# Nanobody mutations against a bacterial carrier domain-containing protein

The target is a bacterial carrier domain-containing protein, possibly a single domain of it.

Target sequence: MNDLRQKITVQFHETLDATDSKLLVDELKDDTVLLDSGLDSLGFAILVARLEEELEFDPFVEMEDAVYPVTFGDFIAIYERREAQE

Starting nanobody, numbered sequentially along the chain: QVQLVESGGGLVQPGGSLRLSCAASGSNSMFLLMGWYRQAPGEQRESVASMDMFGKTDYADSVKGRFTISRDNAKNTVALQMNSLKPEDTAVYYCHARNLLRPALPDYWGQGTQVTVSS

All structures and binding effects described here are inferred by computation, not observed in experiments.

## Round 1: M30->F

Binder M30, in CDR1, rests against target F60, A66 and Y68. Changing it to phenylalanine gives a large predicted gain, and the variant becomes the parent sequence. F30 keeps those partners and also reaches target F44 and V67, while binder L32 shifts from target S41 to F44 and A45. A broad, flat ring probably fills this aromatic patch better than a flexible chain does.

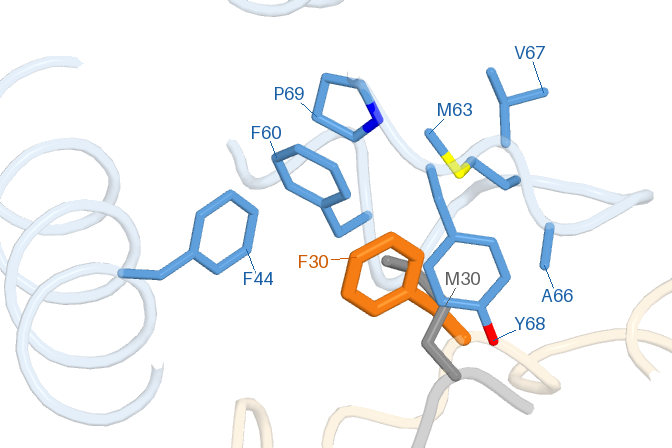
M30->F is shown with the old side chain in gray, the new one in orange, and target residues including F44, F60 and Y68 in blue. In every panel, a dashed line is a polar contact in that particular model; the description keeps to bonds found in a majority of the models.

## Round 2: F30->T

Threonine replaces the binder ring that lies against target F44, F60, A66, V67 and Y68. Predicted binding is much weaker. T30 still touches F60 and A66 and hydrogen bonds to the V67 backbone, but no longer packs against F44 or Y68. The polar bond apparently cannot repay the lost nonpolar contact.

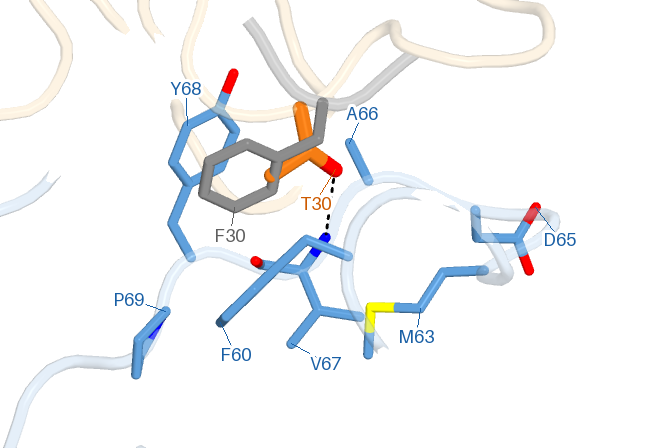
F30->T is shown with target F60, A66, V67 and Y68.

## Round 3: L101->T

In CDR3, binder L101 contacts target F44, A45, V48 and F60. Threonine here is predicted to be neutral and is not carried forward. T101 loses only F60, which suggests that this position need not reach that ring.

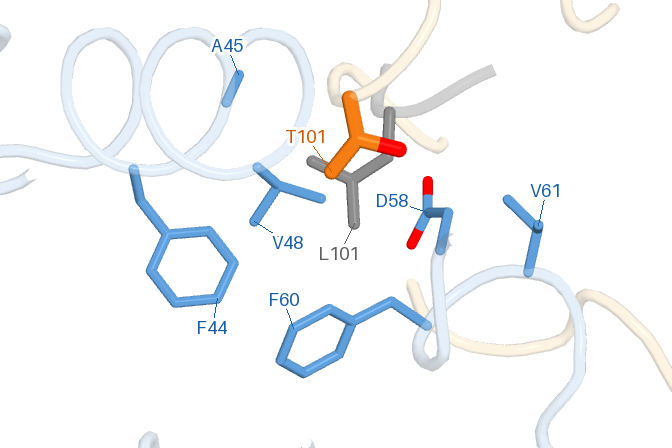
L101->T appears beside target F44, A45, V48 and F60.

## Round 4: G26->F

Binder G26, in CDR1, only grazes target E64. With phenylalanine in its place, the nanobody is far less likely to bind, by the model. The variant has no reliable modelled placement on the target, so contacts cannot explain the result. The loop may need glycine's small size or backbone freedom.

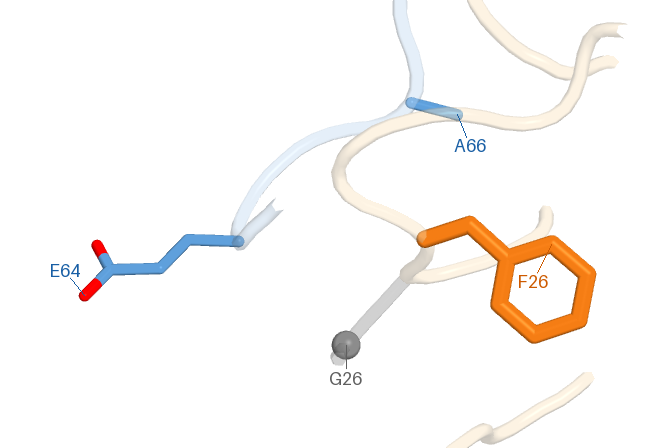
G26->F is laid onto the earlier design's pose, near target E64 and A66.

## Round 5: F31->I + L32->P

In CDR1, binder F31 hydrogen bonds through its backbone to target Y68, and binder L32 leans on target F44 and A45. Mutating them together is predicted to be deleterious. I31 preserves the backbone bond, whereas P32 makes no lasting contact with the target. Lost packing or proline's constraint on the loop could be responsible, but the two mutations are not separated here.

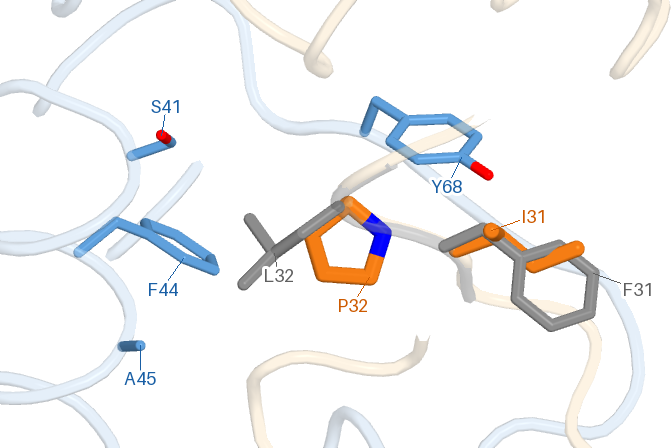
F31->I + L32->P is shown with target S41, F44, A45 and Y68.

## Round 6: F30->I

Isoleucine takes the place of binder F30 among target F44, F60, A66, V67 and Y68. The result is a large predicted loss. I30 retains only F60 and Y68, and binder L32 and L101 also lose touch with target F44. Hydrophobicity alone seems insufficient, as a short, branched side chain lacks the ring's reach.

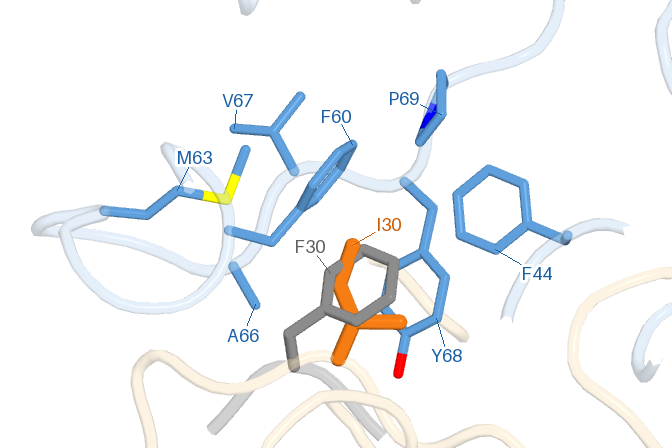
F30->I appears among target F44, F60, A66, V67 and Y68.

## Round 7: S27->R + N28->G

These CDR1 residues make only glancing contact, binder S27 with target M63 and E64, and binder N28 with target V61 and M63. The double mutant is superior by the score and becomes the parent sequence. R27 forms a salt bridge with target E64, while G28 lightly brushes target F60, V61 and M63. A positive charge plausibly suits this acidic loop, and glycine may help the backbone settle, though this round cannot divide the credit.

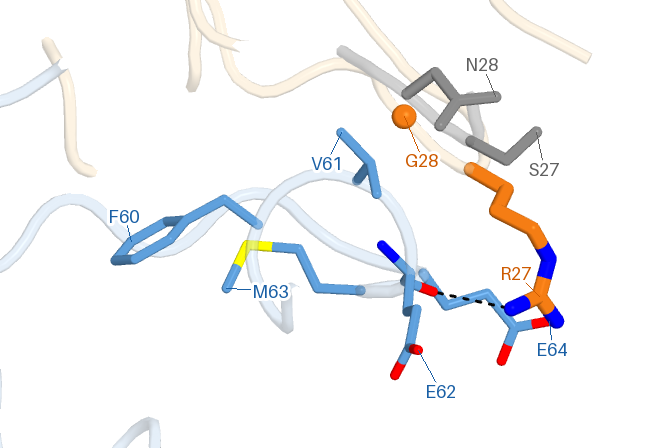
S27->R + N28->G is shown along target F60 through E64.

## Round 8: S29->I + M53->F

Binder S29, in CDR1, skims target A66 and Y68, while binder M53, in CDR2, presses against target F44 and Y68. The pair of mutations is predicted to be strongly deleterious. The model finds no dependable bound arrangement, leaving no new contacts to interpret. Added bulk around target Y68 is a possible cause, but neither mutation can be singled out.

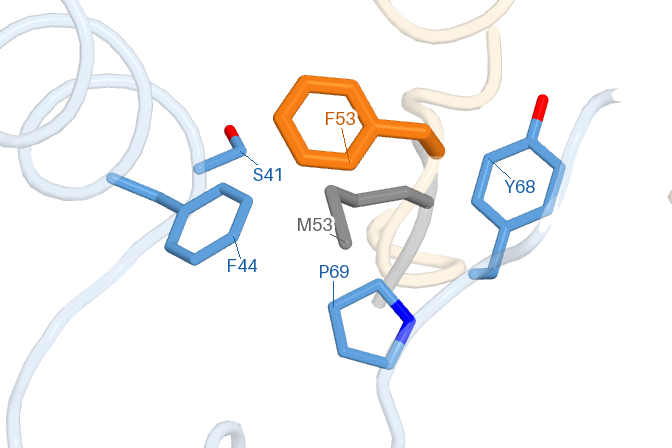
The M53->F mutation is shown with target S41, F44, Y68 and P69.

## Round 9: F54->M

Binder F54, in CDR2, covers target L34, L35, D40, S41 and F44. With methionine there, predicted binding is weaker, so F54 stays. M54 holds the same partners except L34. The wider ring probably spans the target's neighbouring leucines more fully.

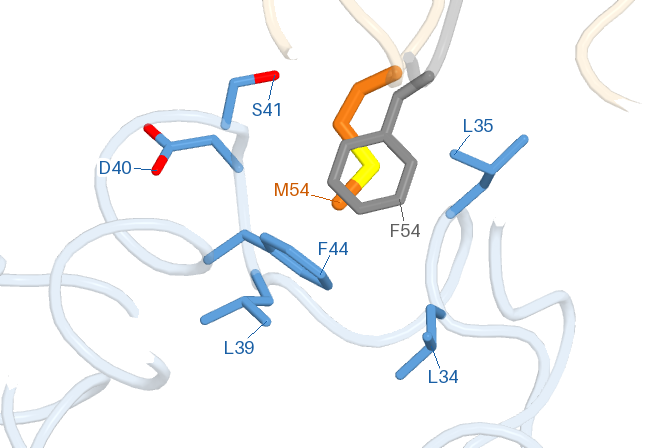
F54->M appears against target L34, L35, D40, S41 and F44.

## Round 10: L32->I

Binder L32, which sits against target F44 and A45, changes to its isomer isoleucine. This brings a predicted gain and enters the parent sequence. I32 touches only A45, so the contacts do not explain the improvement. Branching nearer the backbone might steady CDR1.

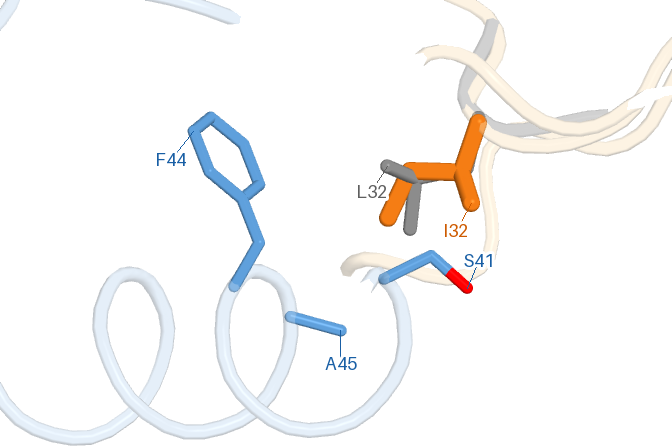
L32->I is shown beside target S41, F44 and A45.

## Round 11: L100->Y

In the parent sequence, binder L100 of CDR3 has only marginal contact with target A45. Tyrosine leaves predicted binding about the same and is not adopted. Y100 is just as loosely associated with A45, so its ring and hydroxyl seem to find nothing to engage.

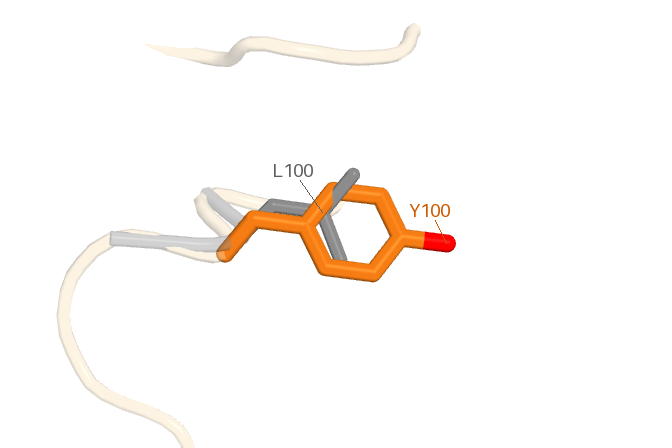
L100->Y is shown with no target residue near enough to draw.

## Round 12: D52->Y

Binder D52, in CDR2, lies against target S41 and hydrogen bonds to it. The tyrosine variant is roughly level by the score, and D52 remains. Y52 gives up the hydrogen bond but contacts target S41 and L42. Elsewhere, binder R27 trades a bond to the target E62 backbone for a salt bridge with E64. New packing may offset the lost polar interaction at S41.

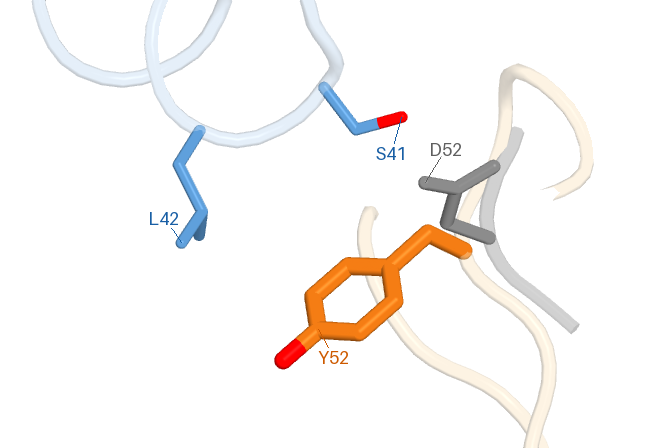
D52->Y appears next to target S41 and L42.

## Round 13: S29->F

Phenylalanine replaces binder S29, at the fringe of target A66 and Y68. By the model, this variant is less likely to bind. F29 engages those residues no more closely, and binder R27 loses its hydrogen bond to the target E62 backbone. The bulky ring may disturb CDR1 without adding useful packing.

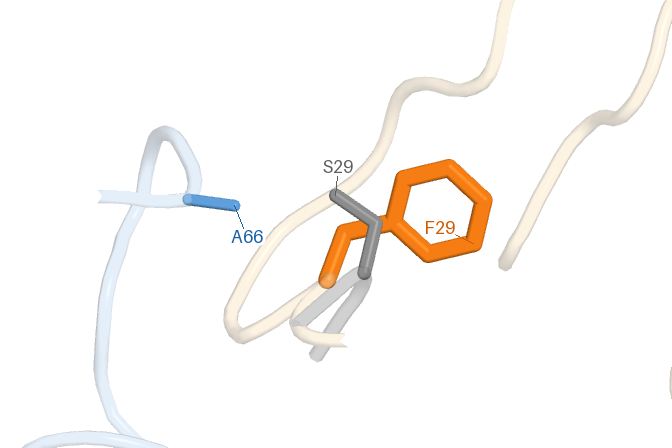
S29->F is shown near target A66.

## Round 14: F30->M

Binder F30, now in contact with target F44, F60, M63, V67 and Y68, reverts to methionine. The predicted loss is large. M30 keeps F44, F60 and Y68 but lets go of M63 and V67, and a salt bridge from binder R27 to target E64 does not compensate. This mirrors round 1 and supports the inference that the patch favors the ring's shape.

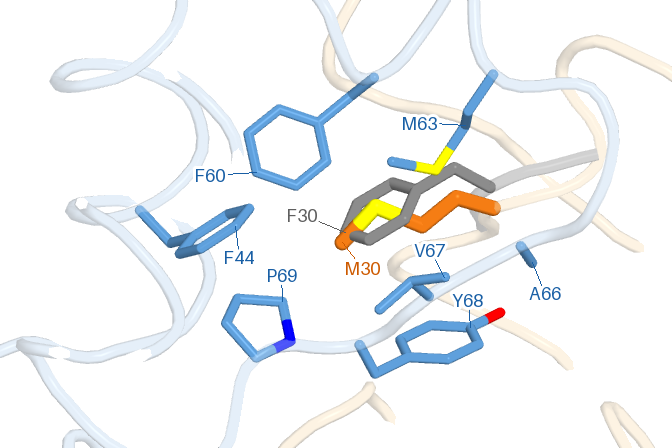
F30->M appears among target F44, F60, M63, V67 and Y68.

## Round 15: R27->S + M53->F

Binder R27 hydrogen bonds to the target E62 backbone and lies along E64, while binder M53 meets target F44 and Y68. The double mutant is inferior by the score. S27 has only faint contact with target E62, M63 and E64, whereas F53 keeps methionine's partners. Losing arginine's hold on the acidic loop would fit round 7, but a cost from the larger residue at 53 cannot be excluded.

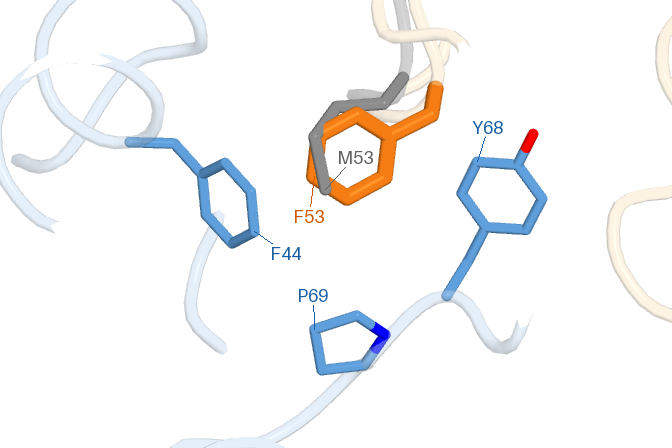
The M53->F mutation is shown beside target F44, Y68 and P69.

## Round 16: F31->M

Binder F31 meets target Y68 through a backbone hydrogen bond. Methionine is predicted to be neutral, and the parent sequence keeps F31. M31 makes the same bond, as I31 does in round 5. The side chain probably matters little because the main chain supplies the contact.

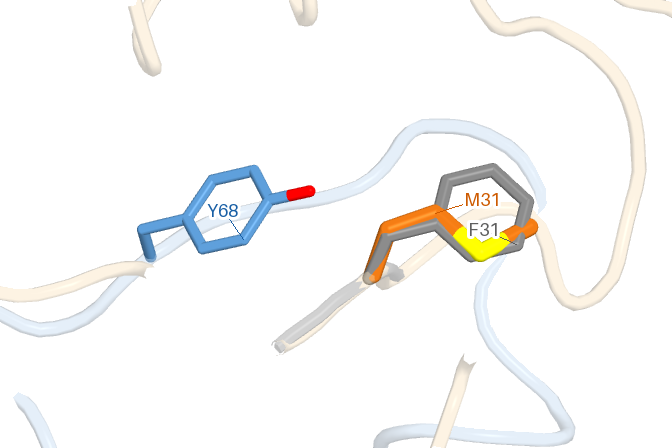
F31->M is shown with target Y68.

## Round 17: L101->I

Isoleucine replaces binder L101, which touches target F44, A45, V48 and F60. Predicted binding is stronger, and the mutation joins the parent sequence. I101 contacts only A45 and V48, but binder R102 gains a salt bridge with target D58 and binder F30 regains target A66. Binder R27 loses its bond to the target E62 backbone. Since threonine is also branched near the backbone yet scores as neutral, the benefit may come from a fully nonpolar branched shape that repositions CDR3.

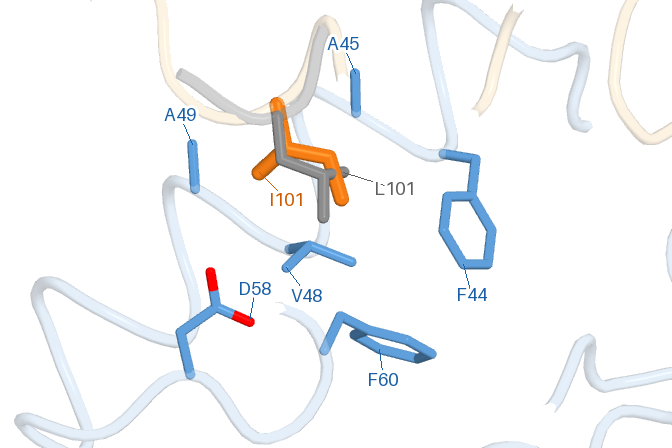
L101->I appears with target F44, A45, V48, D58 and F60.

## Round 18: M53->V

Binder M53, lying against target F44 and Y68, is shortened to valine. The mutation is predicted to be deleterious. V53 reaches Y68 but not F44, and binder I32 comes away from target A45, although binder F54 picks up target L39. Methionine's length is probably what lets it bridge the aromatic rings.

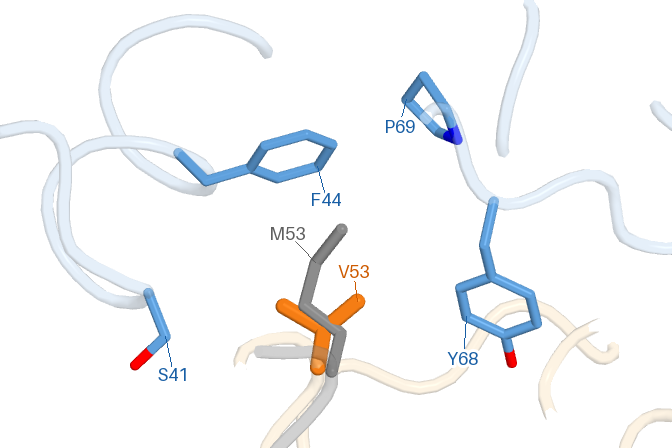
M53->V is shown with target S41, F44, Y68 and P69.

## Round 19: G26->L

Leucine replaces binder G26, which scarcely meets target M63 and E64. The variant is far inferior by the score, so glycine stays. L26 finds no stable partner. New main-chain hydrogen bonds link binder R27 to target A66 and binder G28 to target E64, while packing is lost between binder F30 and target A66 and between binder N76 and target Y68. Together with round 4, this suggests that a bulky residue at 26 reshapes CDR1 unfavorably.

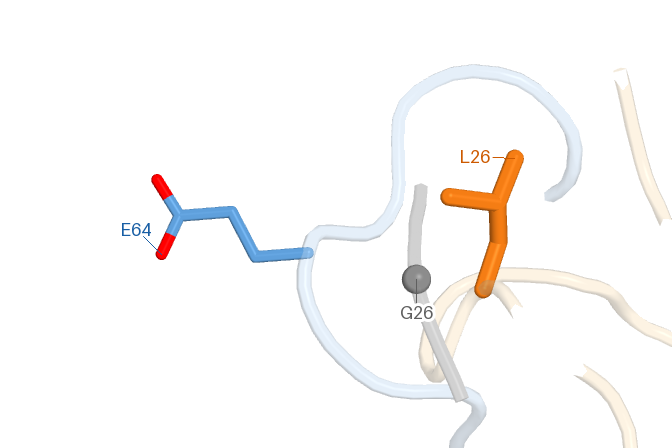
G26->L is shown near target E64.

## S27->R + N28->G + M30->F + L32->I + L101->I

The best design overall is the parent sequence from round 17, which also carries the mutations of rounds 1, 7 and 10. Its predicted binding is much stronger than that of the starting nanobody, and its interface is modelled with confidence.

Final sequence: QVQLVESGGGLVQPGGSLRLSCAASGRGSFFILMGWYRQAPGEQRESVASMDMFGKTDYADSVKGRFTISRDNAKNTVALQMNSLKPEDTAVYYCHARNLIRPALPDYWGQGTQVTVSS

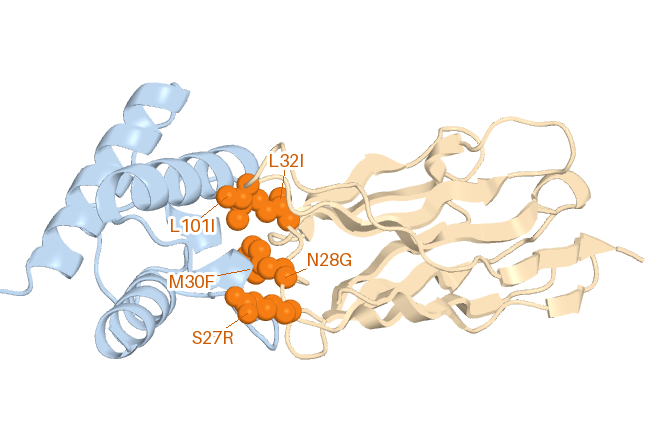
The whole final complex is shown with the target in pale blue, the binder in pale orange, and the side chains that differ from the start as orange spheres.

## What the predictions favor

The predictions favor close nonpolar packing on target F44, F60 and Y68. Phenylalanine at binder position 30 is the clearest preference, well ahead of methionine, isoleucine and threonine. In CDR2, the long chain of M53 bridges target F44 and Y68, and the ring of F54 extends to target L34 and L35. Isoleucine is preferred to leucine at binder positions 32 and 101, against the target helix around A45.

Polar contacts surround this core. Target Y68 hydrogen bonds with the binder's backbone at 31 and with framework R71 and N76, neither of which is mutated here. Positive side chains appear to suit the acidic rim, with binder R27 beside target E64 and binder R102 paired with target E52 and D58. Binder G28, introduced together with R27, forms a main-chain bond with target M63.

The model disfavors bulky replacements for binder G26 and S29, valine at 53 and methionine at 54. Proline at 32 and phenylalanine at 53 are suspect, although each appears only in double mutants. F31->M, D52->Y and L100->Y change little, making those binder positions the likeliest to tolerate variation.